The target was a DUF3892 domain-containing protein from Polyangiaceae.

Target sequence: MANYIGCVEHEDGRIKKLRVYESKEWKTKDRKTVVSEIDDSKTEYYTWYYNPKTEKYESGPQVNVVWVNRVAFLRTDRNNYAADNLGSLPPLDRCPF

Starting nanobody, numbered sequentially along the chain: QVQLQESGGGLVQAGGSLRLTCALSERINSDLILGWFRQPPGKEREFVASLIVSSGSTHYTDSVKGRFTISRDNAENTLYLQMNSLKTEDTAVYYCAALRLEDGSNFSWELYWGQGTQVTVSS

Computed backbone of the complex, before any changes:
């Protein structure tokens, strides 16, 4: 069953918490929980973003865990950069979910 | 198709209060997220507040927390925004919004907008 990430909270340039749609509910999960769900449990995560051209909230690319120097990063691409990148999701302090 | 109509805007001095009202054409049900957005002069529309109907949870942009309250009246099919301690930075066109989960193989939520109501906060 796929989960969706609609908002993220950063701390020190890294994702700390995520606002997730799971089992018909919006929940806040910490970074390590989402990493474990993707990497260990093979849970599918996608971004969830507002598309101003269609005026809809739509699913975005699949979120992957990328390991760089034994540190996990959340990315929608498969580049081995040591940074999280889920695109332009709103922060939790402006999250409608 | 959800139709939305805002009212209650106007001119108010800083420190004052206004209550915005949004009439919905359909019953408020659990598949909706209801919200208020605003468009300040020369800026893009921005999130203000939301209410997830299924859980009753509310969310606010940080600049309005403690000053604004979103609420609803299901019997009257009405969404409210109570705005207290208004600042000149709150001047904007305020829009009521409803977000409905679409059924189907592609997960998406249809977003419906009202026509807006002007709020002007003078110093």
């Amino acid at each position: 069953m796929a989960n969706y990430i609609g908002c993220v909270e950063h701390e020190d340039g890294r994702i700390k918490k995520l606002r997730v749609y799971e089992s018909k509910e919006w929940k806040t999960k910490d970074r390590k929980t989402v990493v474990s769900e993707i990497d260990d449990s093979k849970t599918e995560y996608y971004t969830w973003y507002y598309n101003p051209k269609t005026e809809k909230y739509e699913s975005g690319p699949q979120v992957n865990v990328v390991w760089v120097n034994r540190v996990a990063f959340l990315r929608t691409d498969r580049n081995n950069y040591a940074a999280d990148n889920l695109g332009s999701l709103p922060p939790l302090d402006r999250c409608p979910f | 198709q959800v139709q939305l109509q805002e009212s209650g805007g106007g001119l108010v001095q800083a420190g004052g209060s206004l209550r915005l009202t949004c009439a919905l054409s359909e019953r408020i049900n659990s598949d909706l997220i209801l919200g208020w957005f605003r468009q300040p002069p020369g800026k893009e529309r921005e999130f203000v507040a939301s209410l997830i109907v299924s859980s009753g949870s509310t969310h606010y942009t940080d600049s309005v927390k403690g000053r604004f309250t979103i609420s609803r009246d299901n019997a009257e099919n009405t969404l409210y925004l109570q705005m207290n301690s208004l600042k000149t930075e709150d001047t904007a066109v305020y829009y009521c919004a409803a977000l409905r989960l679409e059924d189907g193989s592609n997960f998406s939520w249809e977003l419906y907008w009202g026509q807006g109501t002007q709020v002007t906060v003078s110093s």

Every structure and binding outcome described here was predicted by computation, and none was measured.

## Variant 1: I52K

I52K replaced a CDR2 isoleucine that rested against target W26 and F97. When tested, it came out far behind the parent in predicted binding. The binder could no longer be placed reliably, probably because a charged amine was poorly suited to a site between aromatic rings.

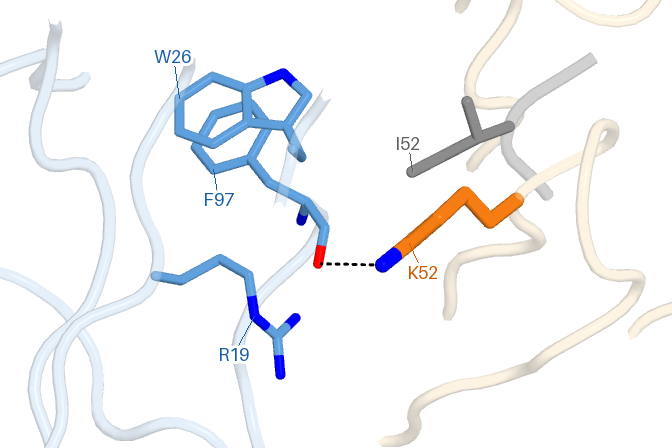
I52K is shown near target R19, W26 and F97, with the old side chain gray, the new one orange and target residues blue. The close-ups each come from a single predicted structure, whose polar contacts are dashed; only those that persist from model to model count as bonds in the text.

## Variant 2: I33Y

In CDR1, I33 touched target F97. With I33Y installed, the nanobody was predicted to be a roughly equivalent binder. The tyrosine kept that contact and both touched and hydrogen-bonded to target W26, but binder F107 lost contact with target Y21. These changes may have cancelled, and the parent was retained.

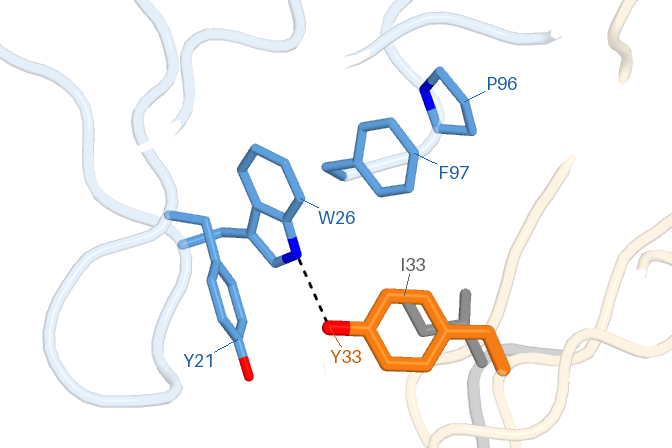
I33Y is shown with target Y21, W26, P96 and F97.

## Variant 3: L101P/E110Y

L101P/E110Y altered two CDR3 residues: L101 grazed target Y21, and E110 lay against target K56. Predicted binding was essentially unaffected. P101 made no lasting contact, while Y110 still leaned on the lysine, suggesting that neither original side chain was essential. The pair was not kept.

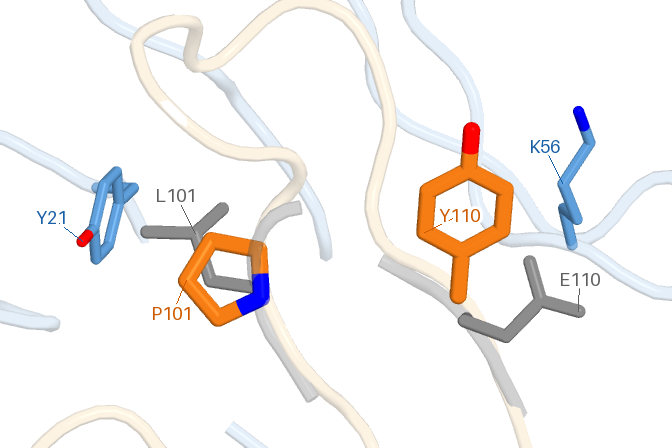
L101P/E110Y is shown with target Y21 and K56.

## Variant 4: F107M/S108L/E110W

F107M/S108L/E110W fell within CDR3, where F107 met target Y4, Y21 and W48, S108 brushed target W48 and Y57, and E110 touched target K56. The variant was computed to fall far behind the parent. No dependable complex emerged. Added bulk at 108 and 110 may have crowded the loop, although no single mutation could be blamed.

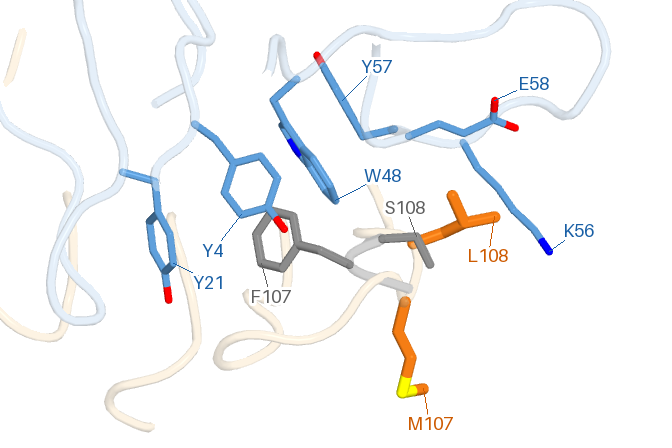
F107M and S108L are shown with target Y4, Y21, W48, K56, Y57 and E58.

## Variant 5: S50M/L99V/E110D

S50 in CDR2 touched target P96 and hydrogen-bonded to its backbone, while L99 and E110 in CDR3 met target Y57 and K56, respectively. With S50M/L99V/E110D installed, the modelled binder was far inferior. Its position was uncertain. Methionine could not replace the serine hydroxyl, and the two shorter side chains may have fallen short of their partners.

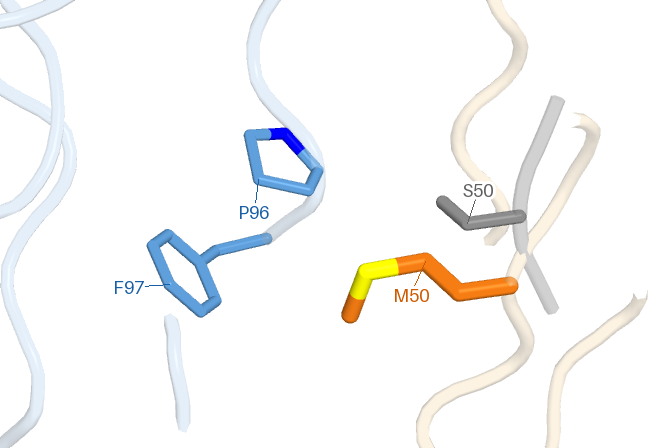
S50M is shown beside target P96 and F97.

## Variant 6: I52V/L99D

I52V/L99D changed the isoleucine against target W26 and F97 and the leucine against target Y57. Predicted binding was greatly diminished, and the model found no convincing arrangement. Trimming one hydrophobic side chain and charging another plausibly weakened packing against these rings.

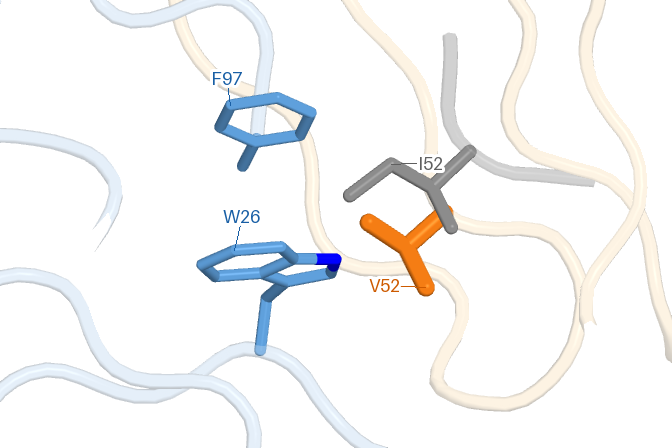
I52V is shown with target W26 and F97.

## Variant 7: S50A/F107Y/W109F

S50A/F107Y/W109F affected the serine bonded to target P96 and two CDR3 aromatics. F107 touched target Y4, Y21 and W48, while W109 touched target Y21, W26 and W48 and shared a backbone hydrogen bond with target Y57. The variant came out far behind the parent in the prediction, without a trustworthy binding mode. Loss of the serine hydroxyl was again a possible cause, but its effect was not isolated.

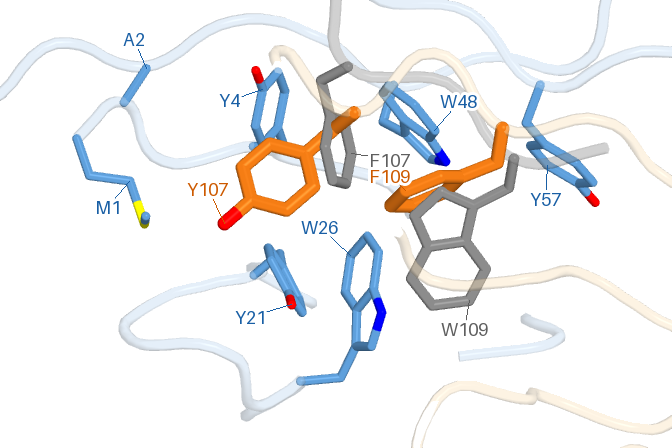
F107Y and W109F are shown with target Y4, Y21, W26, W48 and Y57.

## Variant 8: S50R/S108G/L111E

S50 engaged target P96, S108 lightly touched target W48 and Y57, and L111 in CDR3 lay against target Y50. With S50R/S108G/L111E installed, a much poorer binder was predicted. It could not be positioned with confidence. Arginine may have been too large for the serine's site, and glutamate would have brought negative charge to a hydrophobic contact near target E55.

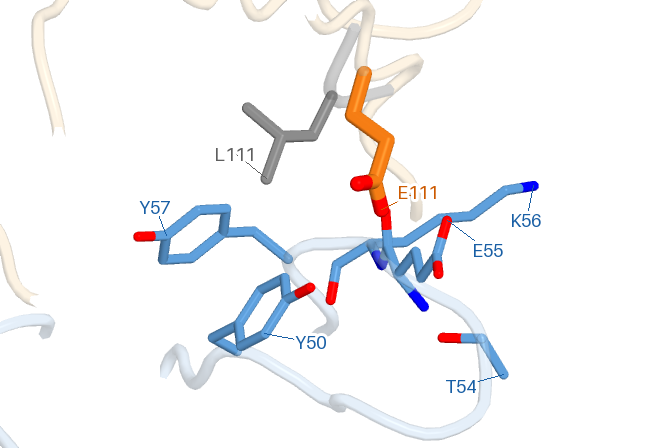
L111E is shown with target Y50, E55 and Y57, with the variant laid onto the parent's pose.

## Variant 9: L101Y/F107L

L101Y/F107L exchanged a leucine at the edge of target Y21 and the phenylalanine against target Y4, Y21 and W48. Predicted binding was diminished. The complex was too uncertain for its contacts to explain the loss, and the parent stood.

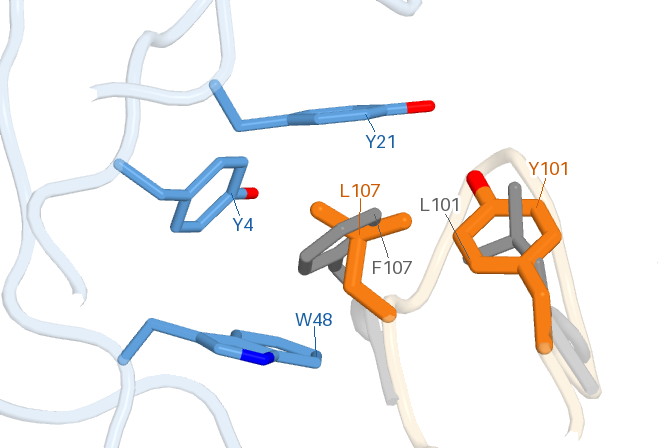
L101Y/F107L is shown with target Y4, Y21 and W48.

## Variant 10: W109M/E110K

W109M/E110K replaced the tryptophan that spanned target Y21, W26 and W48 and the glutamate beside target K56. When tested, it came out ahead of the parent in predicted binding and became the new parent.

M109 retained the contact with target W48 and the backbone hydrogen bond to target Y57. K110 still lay along target K56 but also formed a salt bridge with target E55, and framework T61 gained a hydrogen bond to the backbone of target D93. The new charge pair offered a plausible explanation, though either mutation could have contributed.

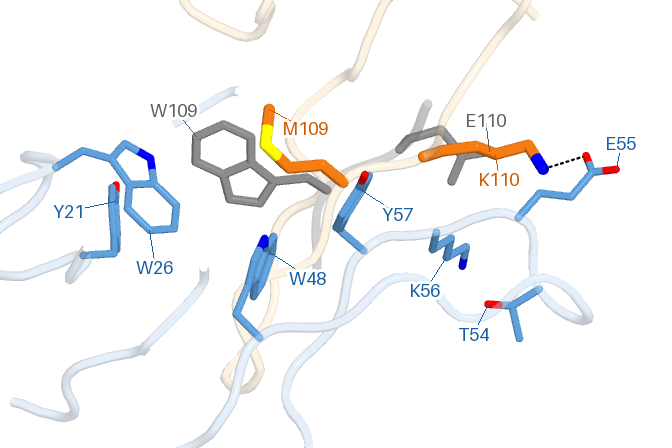
W109M/E110K is shown with target Y21, W26, W48, E55, K56 and Y57.

## Variant 11: F107L

F107L alone changed the residue facing target Y4, Y21 and W48. With it installed, the modelled binder was about equivalent to the parent, which was retained. Leucine preserved all three contacts and added a backbone hydrogen bond to target W48, so a ring appeared unnecessary here. In hindsight, this cast suspicion on L101Y in variant 9, although the parents differed.

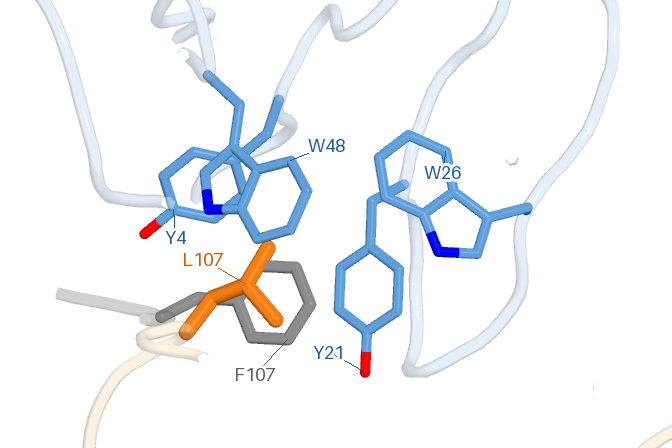
F107L is shown with target Y4, Y21, W26 and W48.

## Variant 12: L111V

L111V shortened a residue that touched target Y50 and, in this parent, shared a backbone hydrogen bond with target E55. Predicted binding was greatly enhanced, and the mutation was carried forward.

Valine kept both interactions and also nestled against target E55 and Y57. Binder K110 gained a hydrogen bond to the backbone of target T54, while framework T61 and D62 formed additional bonds to target D93. Being compact and β-branched, valine probably suited an extended backbone alongside the target strand and let the whole binder seat more closely.

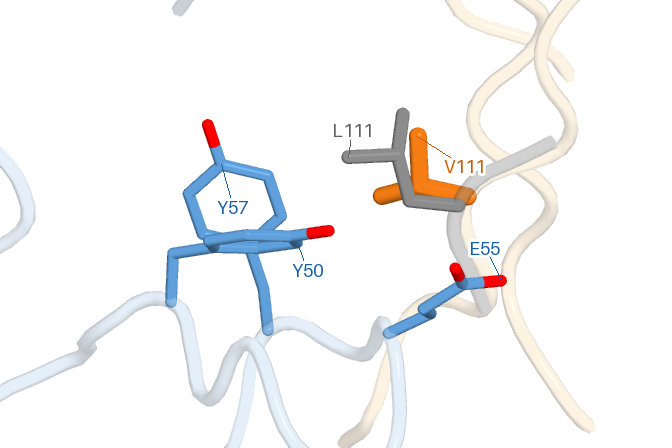
L111V is shown with target Y50, E55 and Y57.

## Variant 13: F107L/M109W

F107L/M109W changed the phenylalanine against target Y4, Y21 and W48 and the methionine that touched target W48 and paired with the backbone of target Y57. The variant was predicted to come out behind the parent. Both new residues kept these contacts, leaving the decline unexplained. The restored tryptophan did not recover its earlier contacts with target Y21 and W26.

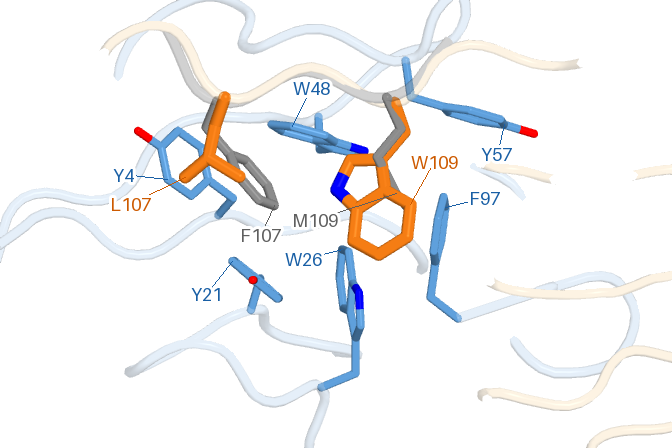
F107L/M109W is shown with target Y4, Y21, W26, W48 and Y57.

## Variant 14: F107L

F107L was next made alone in the V111 parent, where F107 still met target Y4, Y21 and W48. With it installed, the binder was expected to be about equivalent, and it was not adopted. Leucine held the same partners, although binder L99 lost a contact with target F97. This pointed to M109W as the liability in variant 13, at least alongside L107.

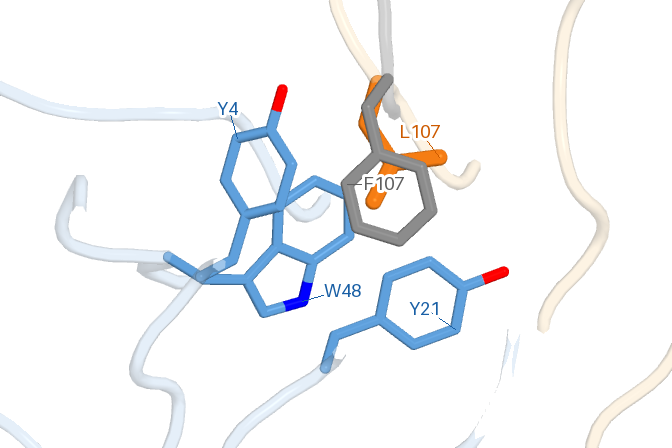
F107L is shown with target Y4, Y21 and W48.

## Variant 15: I52L/E102G/S108P

I52L/E102G/S108P altered the isoleucine against target W26 and F97, a CDR3 glutamate salt-bridged to target K56, and the serine skimming target W48 and Y57. Predicted binding was sharply diminished.

P108 reached target W26, W48, Y57 and F97, with a backbone hydrogen bond to target W48. However, L52 only grazed target P96, G102 made no stable contact, and binder I33, H59 and L99 all lost their interactions with target F97. The proline's new contacts apparently could not offset the lost salt bridge and the disruption around that ring.

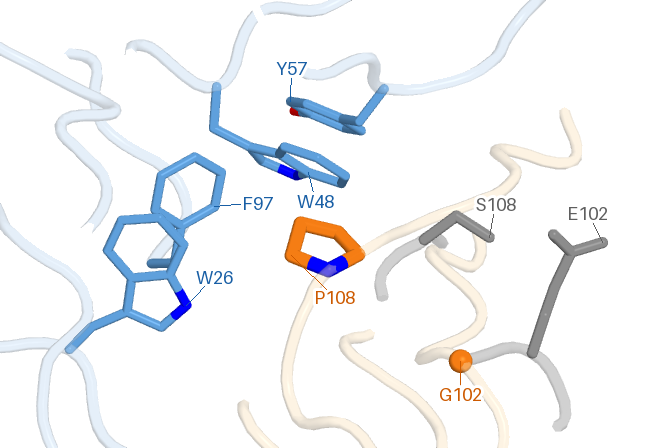
S108P and E102G are shown with target W26, W48, Y57 and F97, with the parent laid onto the variant's pose.

## Variant 16: F107W/S108W/K110N

F107W/S108W/K110N replaced the phenylalanine at target Y4, Y21 and W48, the serine near target W48 and Y57, and the lysine engaging target T54, E55 and K56. The variant came out far behind the parent in the prediction.

W107 no longer reached target Y4, and W108 lay against target K56 and E58. N110 hydrogen-bonded to target K56 but gave up the bonds to target T54 and E55, and binder E102 lost its salt bridge. The two bulky rings may have displaced the loop, and losing both charge pairs probably added to the cost.

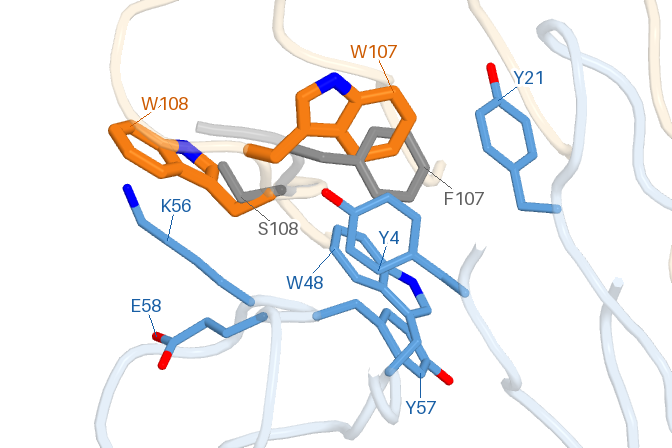
F107W and S108W are shown with target Y4, Y21, W48, K56, Y57 and E58.

## Variant 17: F107T/V111L

F107 met target Y4, Y21 and W48, and V111 met target Y50, E55 and Y57. With F107T/V111L installed, the predicted binder was far inferior. Threonine made only glancing contacts, as might be expected of a small polar residue in an aromatic patch. L111 kept only target Y50 and the backbone bond to target E55, and the hydrogen bonds gained in variant 12 disappeared. That reversal suggested that V111L accounted for at least part of the loss.

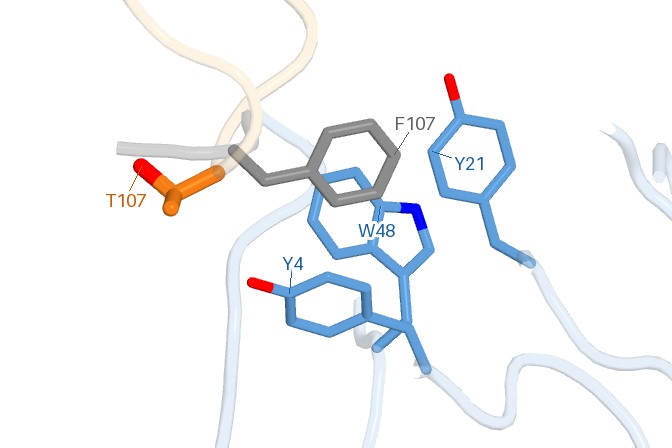
F107T is shown with target Y4, Y21 and W48.

## Variant 18: D103R/S105P/F107I

D103R/S105P/F107I changed two CDR3 residues with no persistent target contact, along with the phenylalanine against target Y4, Y21 and W48. Predicted binding was enhanced, and all three mutations were kept.

I107 maintained the same aromatic partners, while R103 and P105 stayed clear of the target. Binder H59 gained a hydrogen bond to target R19, and binder E102 kept its salt bridge to target K56 despite looser packing. Proline may have stiffened the loop, but the contacts did not reveal which mutation was responsible.

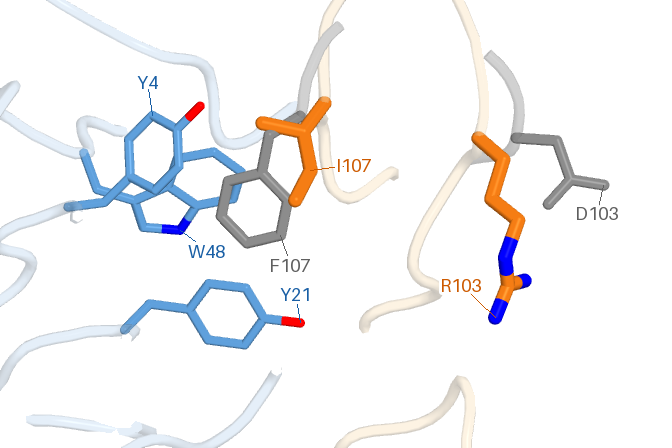
F107I and D103R are shown with target Y4, Y21 and W48.

## What the predictions favored

The best design overall was variant 18, which carried D103R/S105P/F107I/W109M/E110K/L111V. It had a confidently modelled interface and was predicted to bind far better than the starting nanobody.

Final sequence: QVQLQESGGGLVQAGGSLRLTCALSERINSDLILGWFRQPPGKEREFVASLIVSSGSTHYTDSVKGRFTISRDNAENTLYLQMNSLKTEDTAVYYCAALRLERGPNISMKVYWGQGTQVTVSS

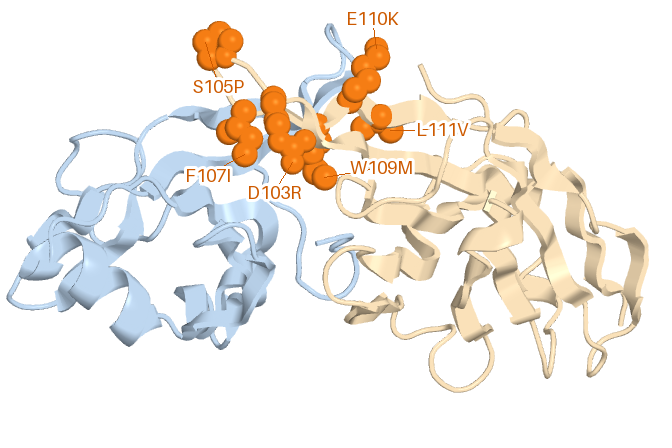
The final complex is shown with the target pale blue, the binder pale orange and the side chains that differ from the start as orange spheres.

The predictions favored a CDR3 running alongside target E55 to Y57, held by backbone hydrogen bonds from binder 109 and 111. Valine in place of leucine at 111 gave the clearest single gain, and methionine appeared preferable to tryptophan at 109. Binder 107 suited a medium-sized hydrophobic side chain, such as isoleucine, leucine or phenylalanine, against target Y4, Y21 and W48. Binder K110 and E102 complemented the charges of target E55 and K56.

At the target's C-terminus, the models favored surrounding F97 with binder I33, I52, H59 and L99, with tyrosine also tolerated at 33. The small binder S50 bonded to target P96, while framework F47, T61 and D62 held target D93 to P96.

Lysine at binder 52 was the clearest substitution to avoid. Replacing S50 or L99, enlarging S108, and placing threonine or tryptophan at 107 also accompanied large predicted losses, although each was tested only alongside other mutations.